Researcher: How does a small helical binder grip a surface where greasy side chains lie among polar and charged ones? The target is a J517_1871 family lipoprotein from Alcaligenes faecalis.

Target sequence: MRIFGALVVTAALSGCASPLDDMLNNRYAEVVPVAPSADIVGTWTGTAGPYLMTIQINADGRGVSCWSFLEKNALGSTKYSNGRLYFQDGASYELKRSGDKLLGDSGYTGAKVVVFVPDGNLIEASPYCKNNMS

Starting minibinder: DEEERRIKELFGELMIDTLKELKKKKLELTEENIKKIMLKLFKEKYPEEYEELKPEYDKIRDDFGKKYLPMYYAYYESQ

Computed backbone of the complex, before any changes:
Amino acid sequence: MRIFGALVVTAALSGCASPLDDMLNNRYAEVVPVAPSADIVGTWTGTAGPYLMTIQINADGRGVSCWSFLEKNALGSTKYSNGRLYFQDGASYELKRSGDKLLGDSGYTGAKVVVFVPDGNLIEASPYCKNNMS
Amino acid sequence: DEEERRIKELFGELMIDTLKELKKKKLELTEENIKKIMLKLFKEKYPEEYEELKPEYDKIRDDFGKKYLPMYYAYYESQ
């Protein structure tokens, strides 16, 4: 009757985040929104690849996302928790203030940080997003 | 379910390969170029799946693009 020191070998494969993994392992429904710091709250517009994206982050951690490219548009919900903003497609950004801007980092290897500017009046937002987020 | 997940995984991999090919060939990021390259790579890399899915390919591609293309474009910018 000996407790053999069964070592739990934790093979922590810290794989780089990828859109394939986030899409296939989408956890959006299970995210519980958490109130962000006040300097994250607000409406922000930035460019993510070819898309113009506007996000509204509410004081309760819930929010709205909207993106536009040419004739394609999409409106969705967001949830903020533990420094990250989660999107319905399974993507997420680590959010960080930098001066008067908000930086969104997907964490994908080599991905550019999305630079959001304050846009409370939806001036920078696409026409579609301005009409559907107000 | 398992079939839906298999198709999502296939088209996710196809999208990644397509965006890499566009960048390699310095082709403009347009839906026309994505559609052309994706079809070419689908036939080349996944011939069995192409034969299985080709009657429904356009619909699956379009449905996939509507939902997921924004997150894959963020990846494309990094390449």

Modeller: Every structure and outcome here is a computational estimate, and none has been measured. The binder's first and third helices meet the target's helical Pro19, Leu20, Met23 and Leu24, and the third reaches neighbouring strands and loops. Each variant is compared with the parent sequence, the best so far. Swapped residues are the binder's; those they touch are the target's.

Researcher: Tyr72 packs against Pro19 and Met23, while Ala74 grazes Ala111. With Tyr72 to Trp and Ala74 to Ile, which way does binding move?

Modeller: Downward, the prediction says. Trp72 trades Met23 for Leu20, Ile74 reaches Ala48 and Tyr93, and the binder's Glu13 loses Leu20. Either larger side chain may disturb the fit.

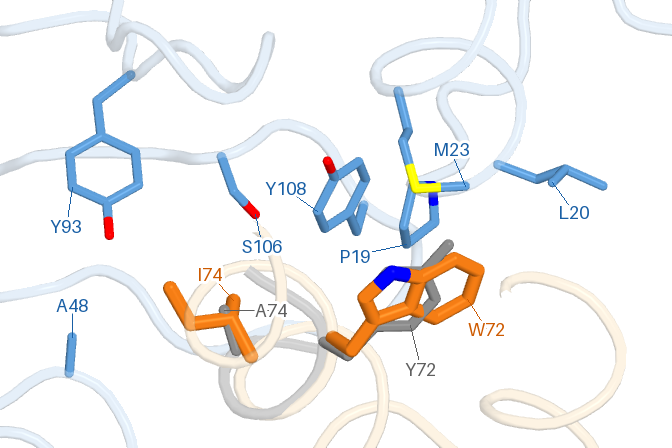
Tyr72 to Trp and Ala74 to Ile near Pro19, Met23 and Tyr93, with old side chains gray, new ones orange and target residues blue. Each close-up shows one of several predicted models, with close polar atoms joined by dashes; only those that persist from model to model count as bonds in the text.

Researcher: Glu9 touches Leu24, Gly12 skims Leu20 and Met23, and Tyr68 rests on Met23 and Asp89. Do Glu9 to Arg, Gly12 to Ala, Tyr68 to Asp and Tyr72 to Ile damage the interface?

Modeller: Yes, predicted binding suffers badly, and no reliable pose emerges. Asp68 could repel the target's Asp89, though any of these swaps may contribute.

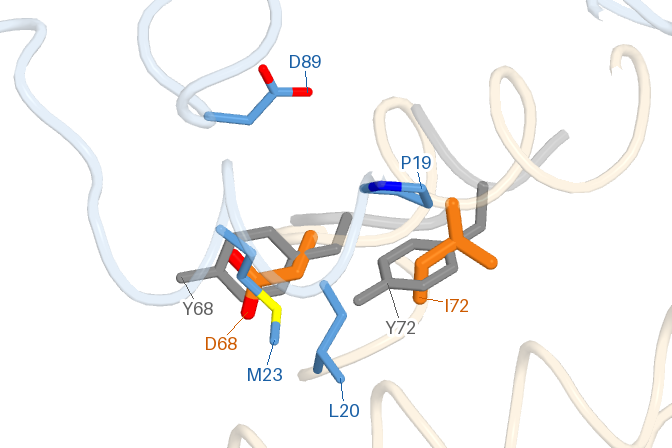
Tyr68 to Asp and Tyr72 to Ile, overlaid on the parent's pose near Pro19, Met23 and Asp89.

Researcher: Glu13 leans on Leu20, and Glu31 forms a salt bridge with the target's Lys72. Does binding survive Glu13 to Lys and Glu31 to Asn?

Modeller: Yes, about intact in the model. Lys13 only brushes Leu20, and Asn31 hydrogen-bonds to the target's Glu71, so the salt bridge seems replaceable. The parent stays.

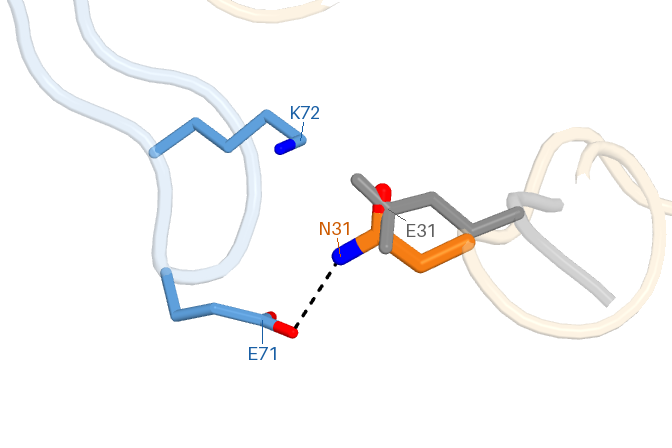
Glu31 to Asn beside the target's Glu71 and Lys72.

Researcher: Lys8, like Tyr72, lies against Met23. Do Lys8 to Ala and Tyr72 to Phe make a weaker binder?

Modeller: Yes, a weaker one is predicted. Phe72 keeps Pro19 and Met23 and adds Leu20, but Ala8 scarcely reaches Met23 or Leu24. Losing lysine's long carbon chain may be the cost.

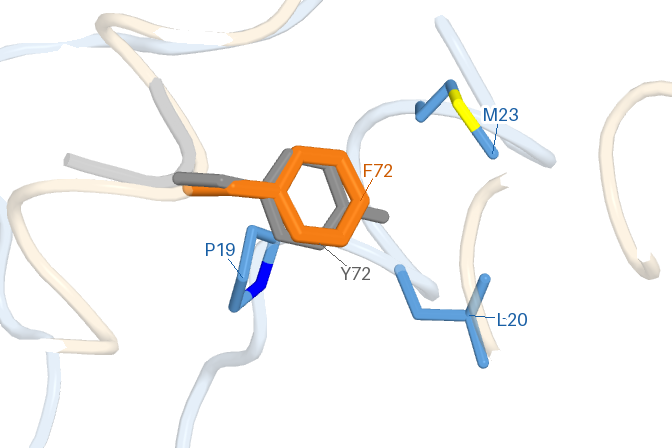
Tyr72 to Phe with Pro19, Leu20 and Met23.

Researcher: Ser78 hydrogen-bonds to the Thr109 backbone and touches Gly110. With Ser78 to Asn, plus Tyr68 to Pro over Met23, would binding suffer?

Modeller: Yes, severely, by prediction, leaving no trustworthy pose. Proline removes an aromatic ring and may kink the helix, though Asn78 could also matter.

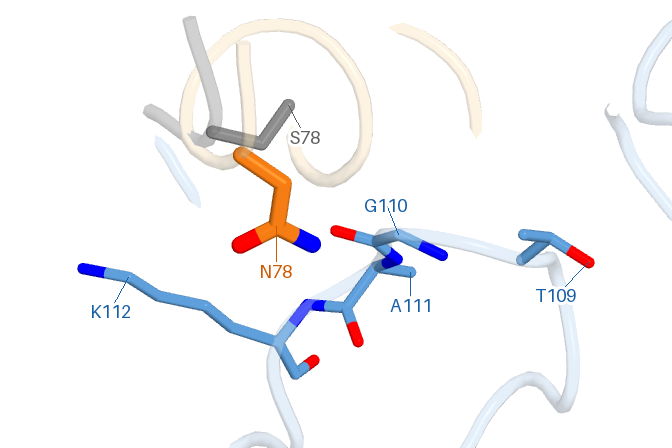
Ser78 to Asn beside Thr109 and Gly110.

Researcher: Met71 nestles among Pro19, Asp22, Met23, Asp89 and Ala91. Estimate the effect of Met71 to Phe with Ala74 to Asn, near Ala111.

Modeller: They likely impair binding greatly, and the model cannot place the binder confidently. A rigid ring may not fit where flexible methionine does.

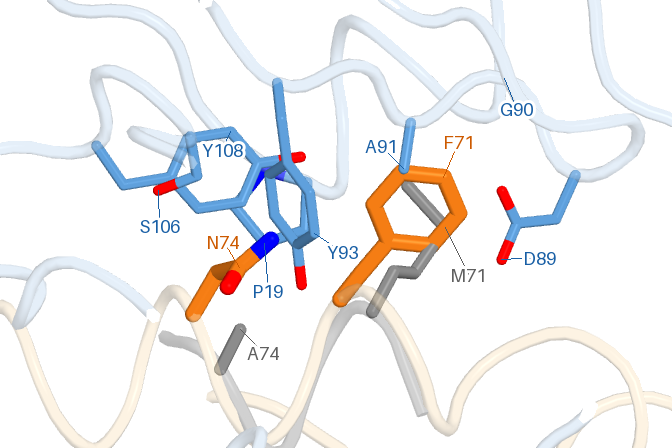
Met71 to Phe and Ala74 to Asn, overlaid on the parent's pose near Pro19, Ala91 and Tyr108.

Researcher: Gly65 has no steady partner. Where does binding go with Gly65 to Leu and, in that same pocket, Met71 to Leu?

Modeller: Upward, most likely, so this becomes the parent. Leu71 keeps Pro19, Met23 and Ala91 while leaving the aspartates, and the binder's Tyr72 gains Leu20. Leucine may suit the pocket's nonpolar part. Leu65 makes no lasting contact but could stabilise the helix.

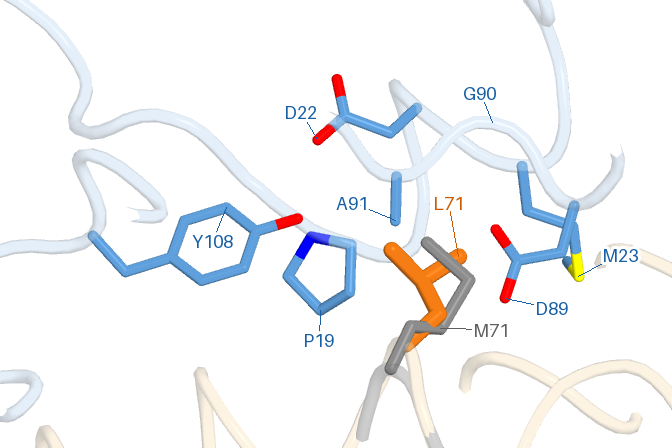
Met71 to Leu among Pro19, Met23, Asp89 and Ala91.

Researcher: Leu69 now touches the target's Phe69 and makes a backbone hydrogen bond to Tyr51. Tyr72 covers Pro19, Leu20 and Met23, Ala74 meets Tyr108, and Tyr75 meets Pro19. Do Leu69 to Phe, Tyr72 to Phe, Ala74 to Asn and Tyr75 to Ile harm the interface?

Modeller: No, predicted binding benefits, and all four carry forward. The binder's Phe69 packs against Tyr51, Phe72 keeps the same partners, Asn74 meets Ala111, and Ile75 just grazes Pro19. Its Ile16 also gains Leu20, and its Leu71 gains Tyr108. Better nonpolar packing is plausible, but credit cannot be divided. Evidently Phe72 and Asn74, both in earlier losing variants, can be tolerated.

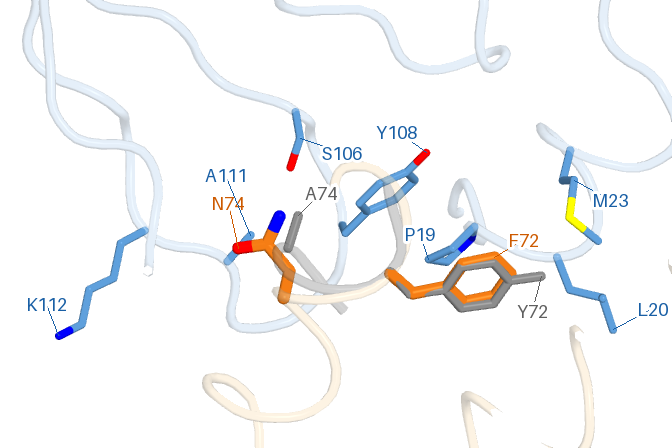
Tyr72 to Phe and Ala74 to Asn near Pro19, Met23, Tyr108 and Ala111.

Researcher: Leu71 sits among Pro19, Met23, Ala91 and Tyr108, and Gly12 still skims Leu20 and Met23. Does binding survive Gly12 to Ala with Leu71 to Lys?

Modeller: No, it is predicted to weaken sharply, with no dependable pose. Burying a charge is probably costly, and Ala12 may crowd the target's helix.

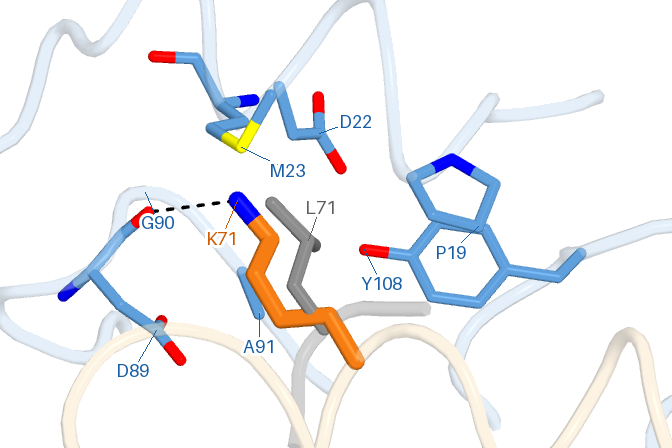
Leu71 to Lys among Pro19, Met23, Ala91 and Tyr108.

Researcher: Ile16 contacts Leu20, and Phe64 contacts Met23. Do Ile16 to Lys and Phe64 to Val weaken the binder?

Modeller: Yes, greatly in the model, which settles on no convincing pose. Both swaps plausibly strip nonpolar cover from the target's helix.

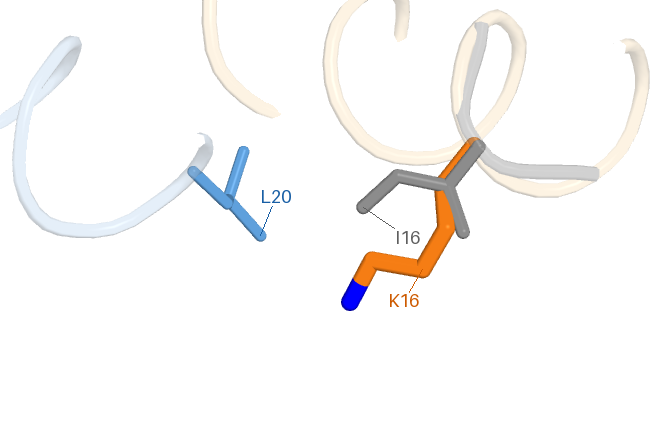
Ile16 to Lys, overlaid on the parent's pose beside Leu20.

Researcher: Arg5 packs against Leu24 and hydrogen-bonds to its backbone, while Tyr68 spans Met23 and Asp89. Would binding suffer with Arg5 to Phe and Tyr68 to Ile?

Modeller: Yes, a large loss is predicted, and the pose shifts. Phe5 still touches Leu24 without the hydrogen bond, and Ile68 keeps only Met23. Greasy contact alone seems insufficient at one or both positions.

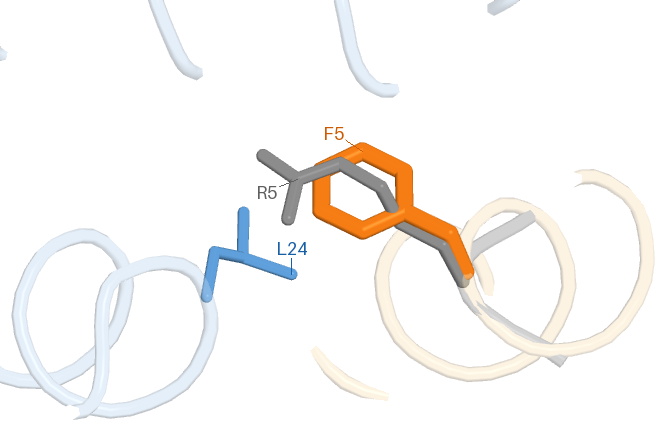
Arg5 to Phe beside Leu24, with the old binder overlaid on the new pose.

Researcher: At those same Leu24 and Met23 contacts, estimate Arg5 to Glu with Phe64 to Tyr.

Modeller: They likely impair binding heavily. Tyr64 retains Met23, but Glu5 loses steady contact, despite gains elsewhere, including a bond from the binder's Lys8 to the Met23 backbone. Glutamate cannot donate arginine's hydrogen bond, which may explain the drop.

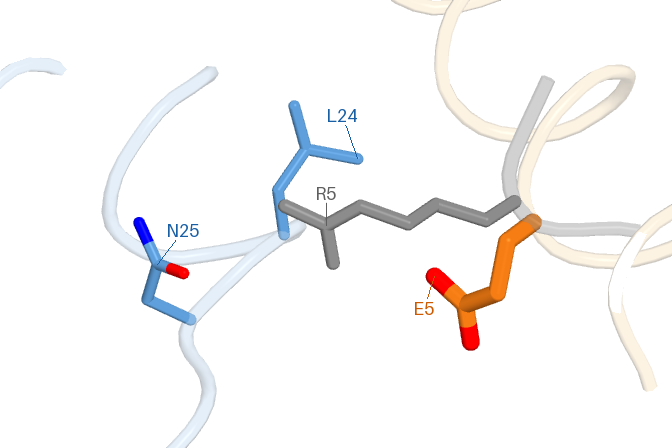
Arg5 to Glu near Leu24 and Asn25.

Researcher: Take Arg5 to Ala at Leu24, Tyr68 to His at Met23, the binder's Phe69 to Leu at Tyr51, and Leu71 to Gly in the pocket. Which way does binding move?

Modeller: Steeply downward, most likely, without a credible pose. Every side chain shrinks, and glycine presumably empties the pocket, but no single cause is isolated.

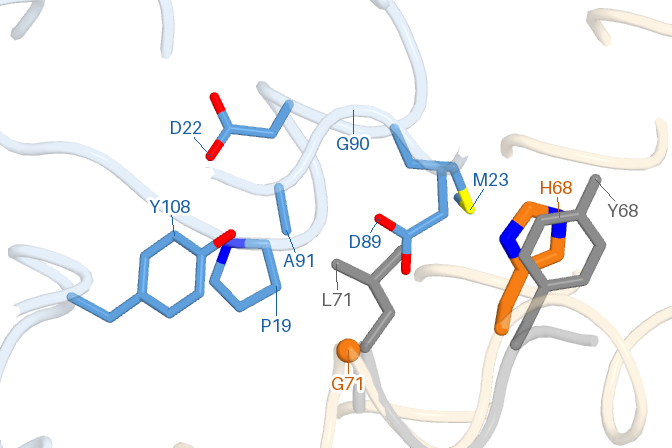
Leu71 to Gly and Tyr68 to His near Pro19, Met23 and Asp89.

Researcher: Arg5 holds Leu24, Leu71 fills the pocket, Ile75 brushes Pro19, and Glu77 brushes Gly49 and Lys112. Do Arg5 to Lys, Leu71 to Met, Ile75 to Tyr and Glu77 to Gln damage the interface?

Modeller: Yes, computed binding falls a long way. Lys5 hardly reaches Leu24, Met71 returns to the aspartates and leaves Tyr108, Tyr75 meets Pro19 and Tyr108, and Gln77 stays peripheral. The binder's Phe69 also loses Tyr51. Positive charge alone may not replace arginine.

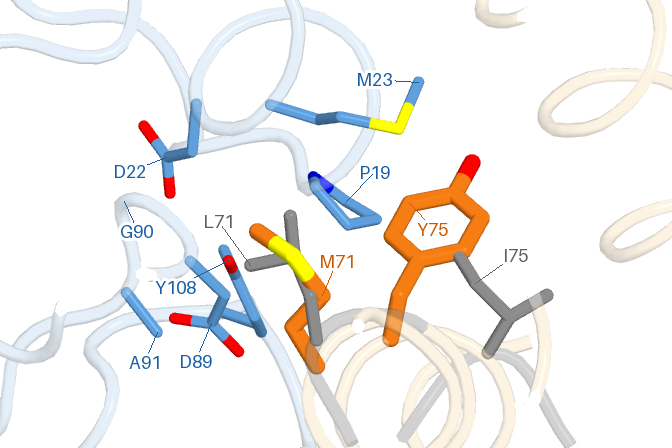
Leu71 to Met and Ile75 to Tyr near Pro19, Asp89 and Tyr108.

Researcher: Phe72 covers Pro19, Leu20 and Met23, and Tyr73 lies along Ala48, Gly49 and Pro50. Does binding survive Phe72 to Ile with Tyr73 to Arg?

Modeller: No, the prediction is far weaker, and the pose is uncertain. Both surfaces probably prefer a flat aromatic ring.

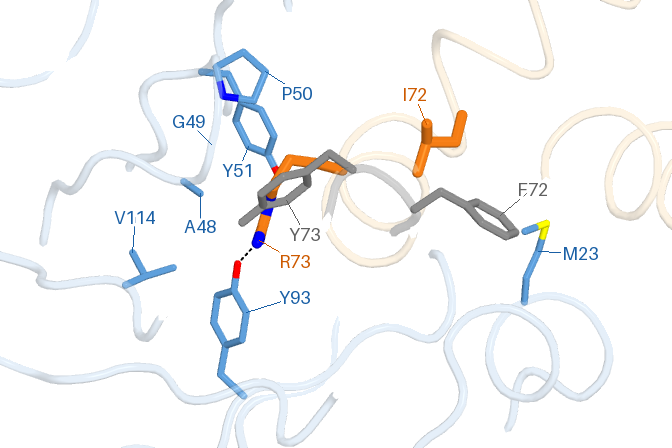
Tyr73 to Arg and Phe72 to Ile near Met23, Pro50 and Tyr51.

Researcher: Glu13 touches Leu20, and Asn74 touches Ala111. Do Glu13 to Lys and Asn74 to Tyr make a weaker binder?

Modeller: Not weaker; it is predicted to be stronger, and becomes the parent. Tyr74 bridges Pro19, Tyr108 and Ala111, while Lys13 only skims Leu20 and the binder's Ile16 loses it. The ring is the likelier cause, since Lys13 appeared earlier in a neutral variant, but neither swap is tested alone.

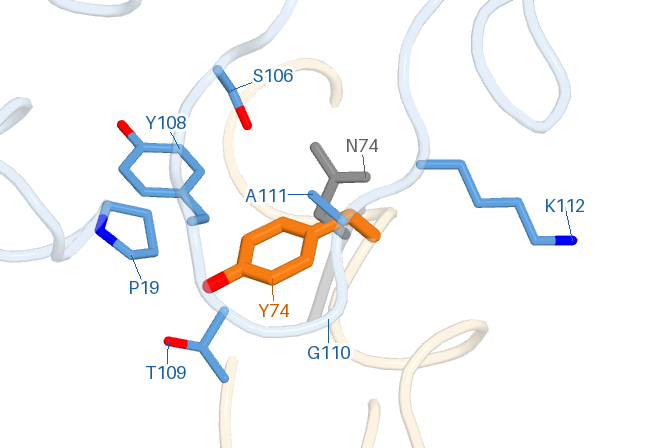
Asn74 to Tyr among Pro19, Tyr108 and Ala111.

Researcher: Gly12 grazes Leu20 and Met23, and Tyr73 runs from Ala48 to Tyr51. Would binding suffer with Gly12 to Lys and Tyr73 to Phe?

Modeller: Yes, predicted binding drops sharply, and no firm pose remains. Every variant replacing Gly12 loses its pose, suggesting little room there, although the missing tyrosine hydroxyl could contribute.

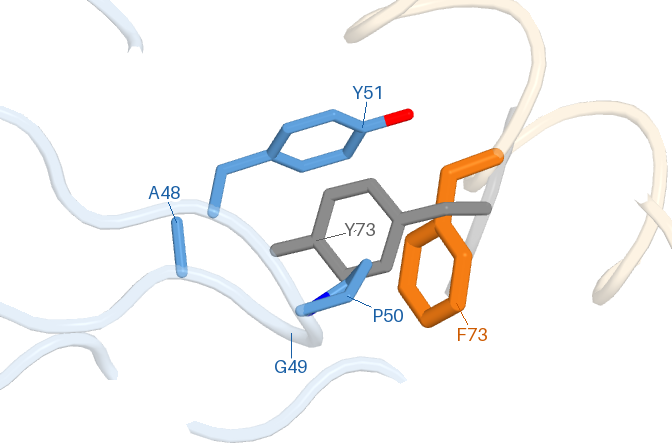
Tyr73 to Phe beside Ala48, Gly49, Pro50 and Tyr51.

Researcher: Which design comes out best, and what does this target want?

Modeller: The best carries Lys13, Leu65, Phe69, Leu71, Phe72, Tyr74 and Ile75. It has a confidently modelled interface and far better predicted binding than the start.

Its sequence is: DEEERRIKELFGKLMIDTLKELKKKKLELTEENIKKIMLKLFKEKYPEEYEELKPEYDKIRDDFLKKYFPLFYYIYESQ

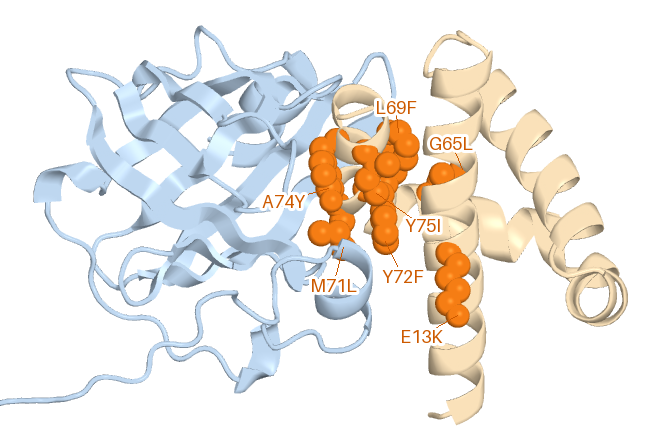
The final complex, with the target pale blue, the binder pale orange and side chains changed from the start as orange spheres.

Modeller: The predictions favor a compact, nonpolar Leu71 in the pocket formed by the target's Pro19, Met23, Ala91 and Tyr108, surrounded by aromatic rings. On the binder, Phe64, Tyr68 and Phe72 cover the target's Met23, Phe69 and Tyr73 meet its Tyr51, and Tyr74 reaches its Tyr108. Arg5 supplies a hydrogen bond to the Leu24 backbone, with Lys8 packing alongside, while the binder's positions 13 and 31 look more forgiving.

The predictions discourage replacing Arg5, adding a side chain at Gly12, putting a charge, a ring or glycine at 71, and removing the rings at 64, 68, 72 or 73. Because the swaps come in groups, each preference remains an inference.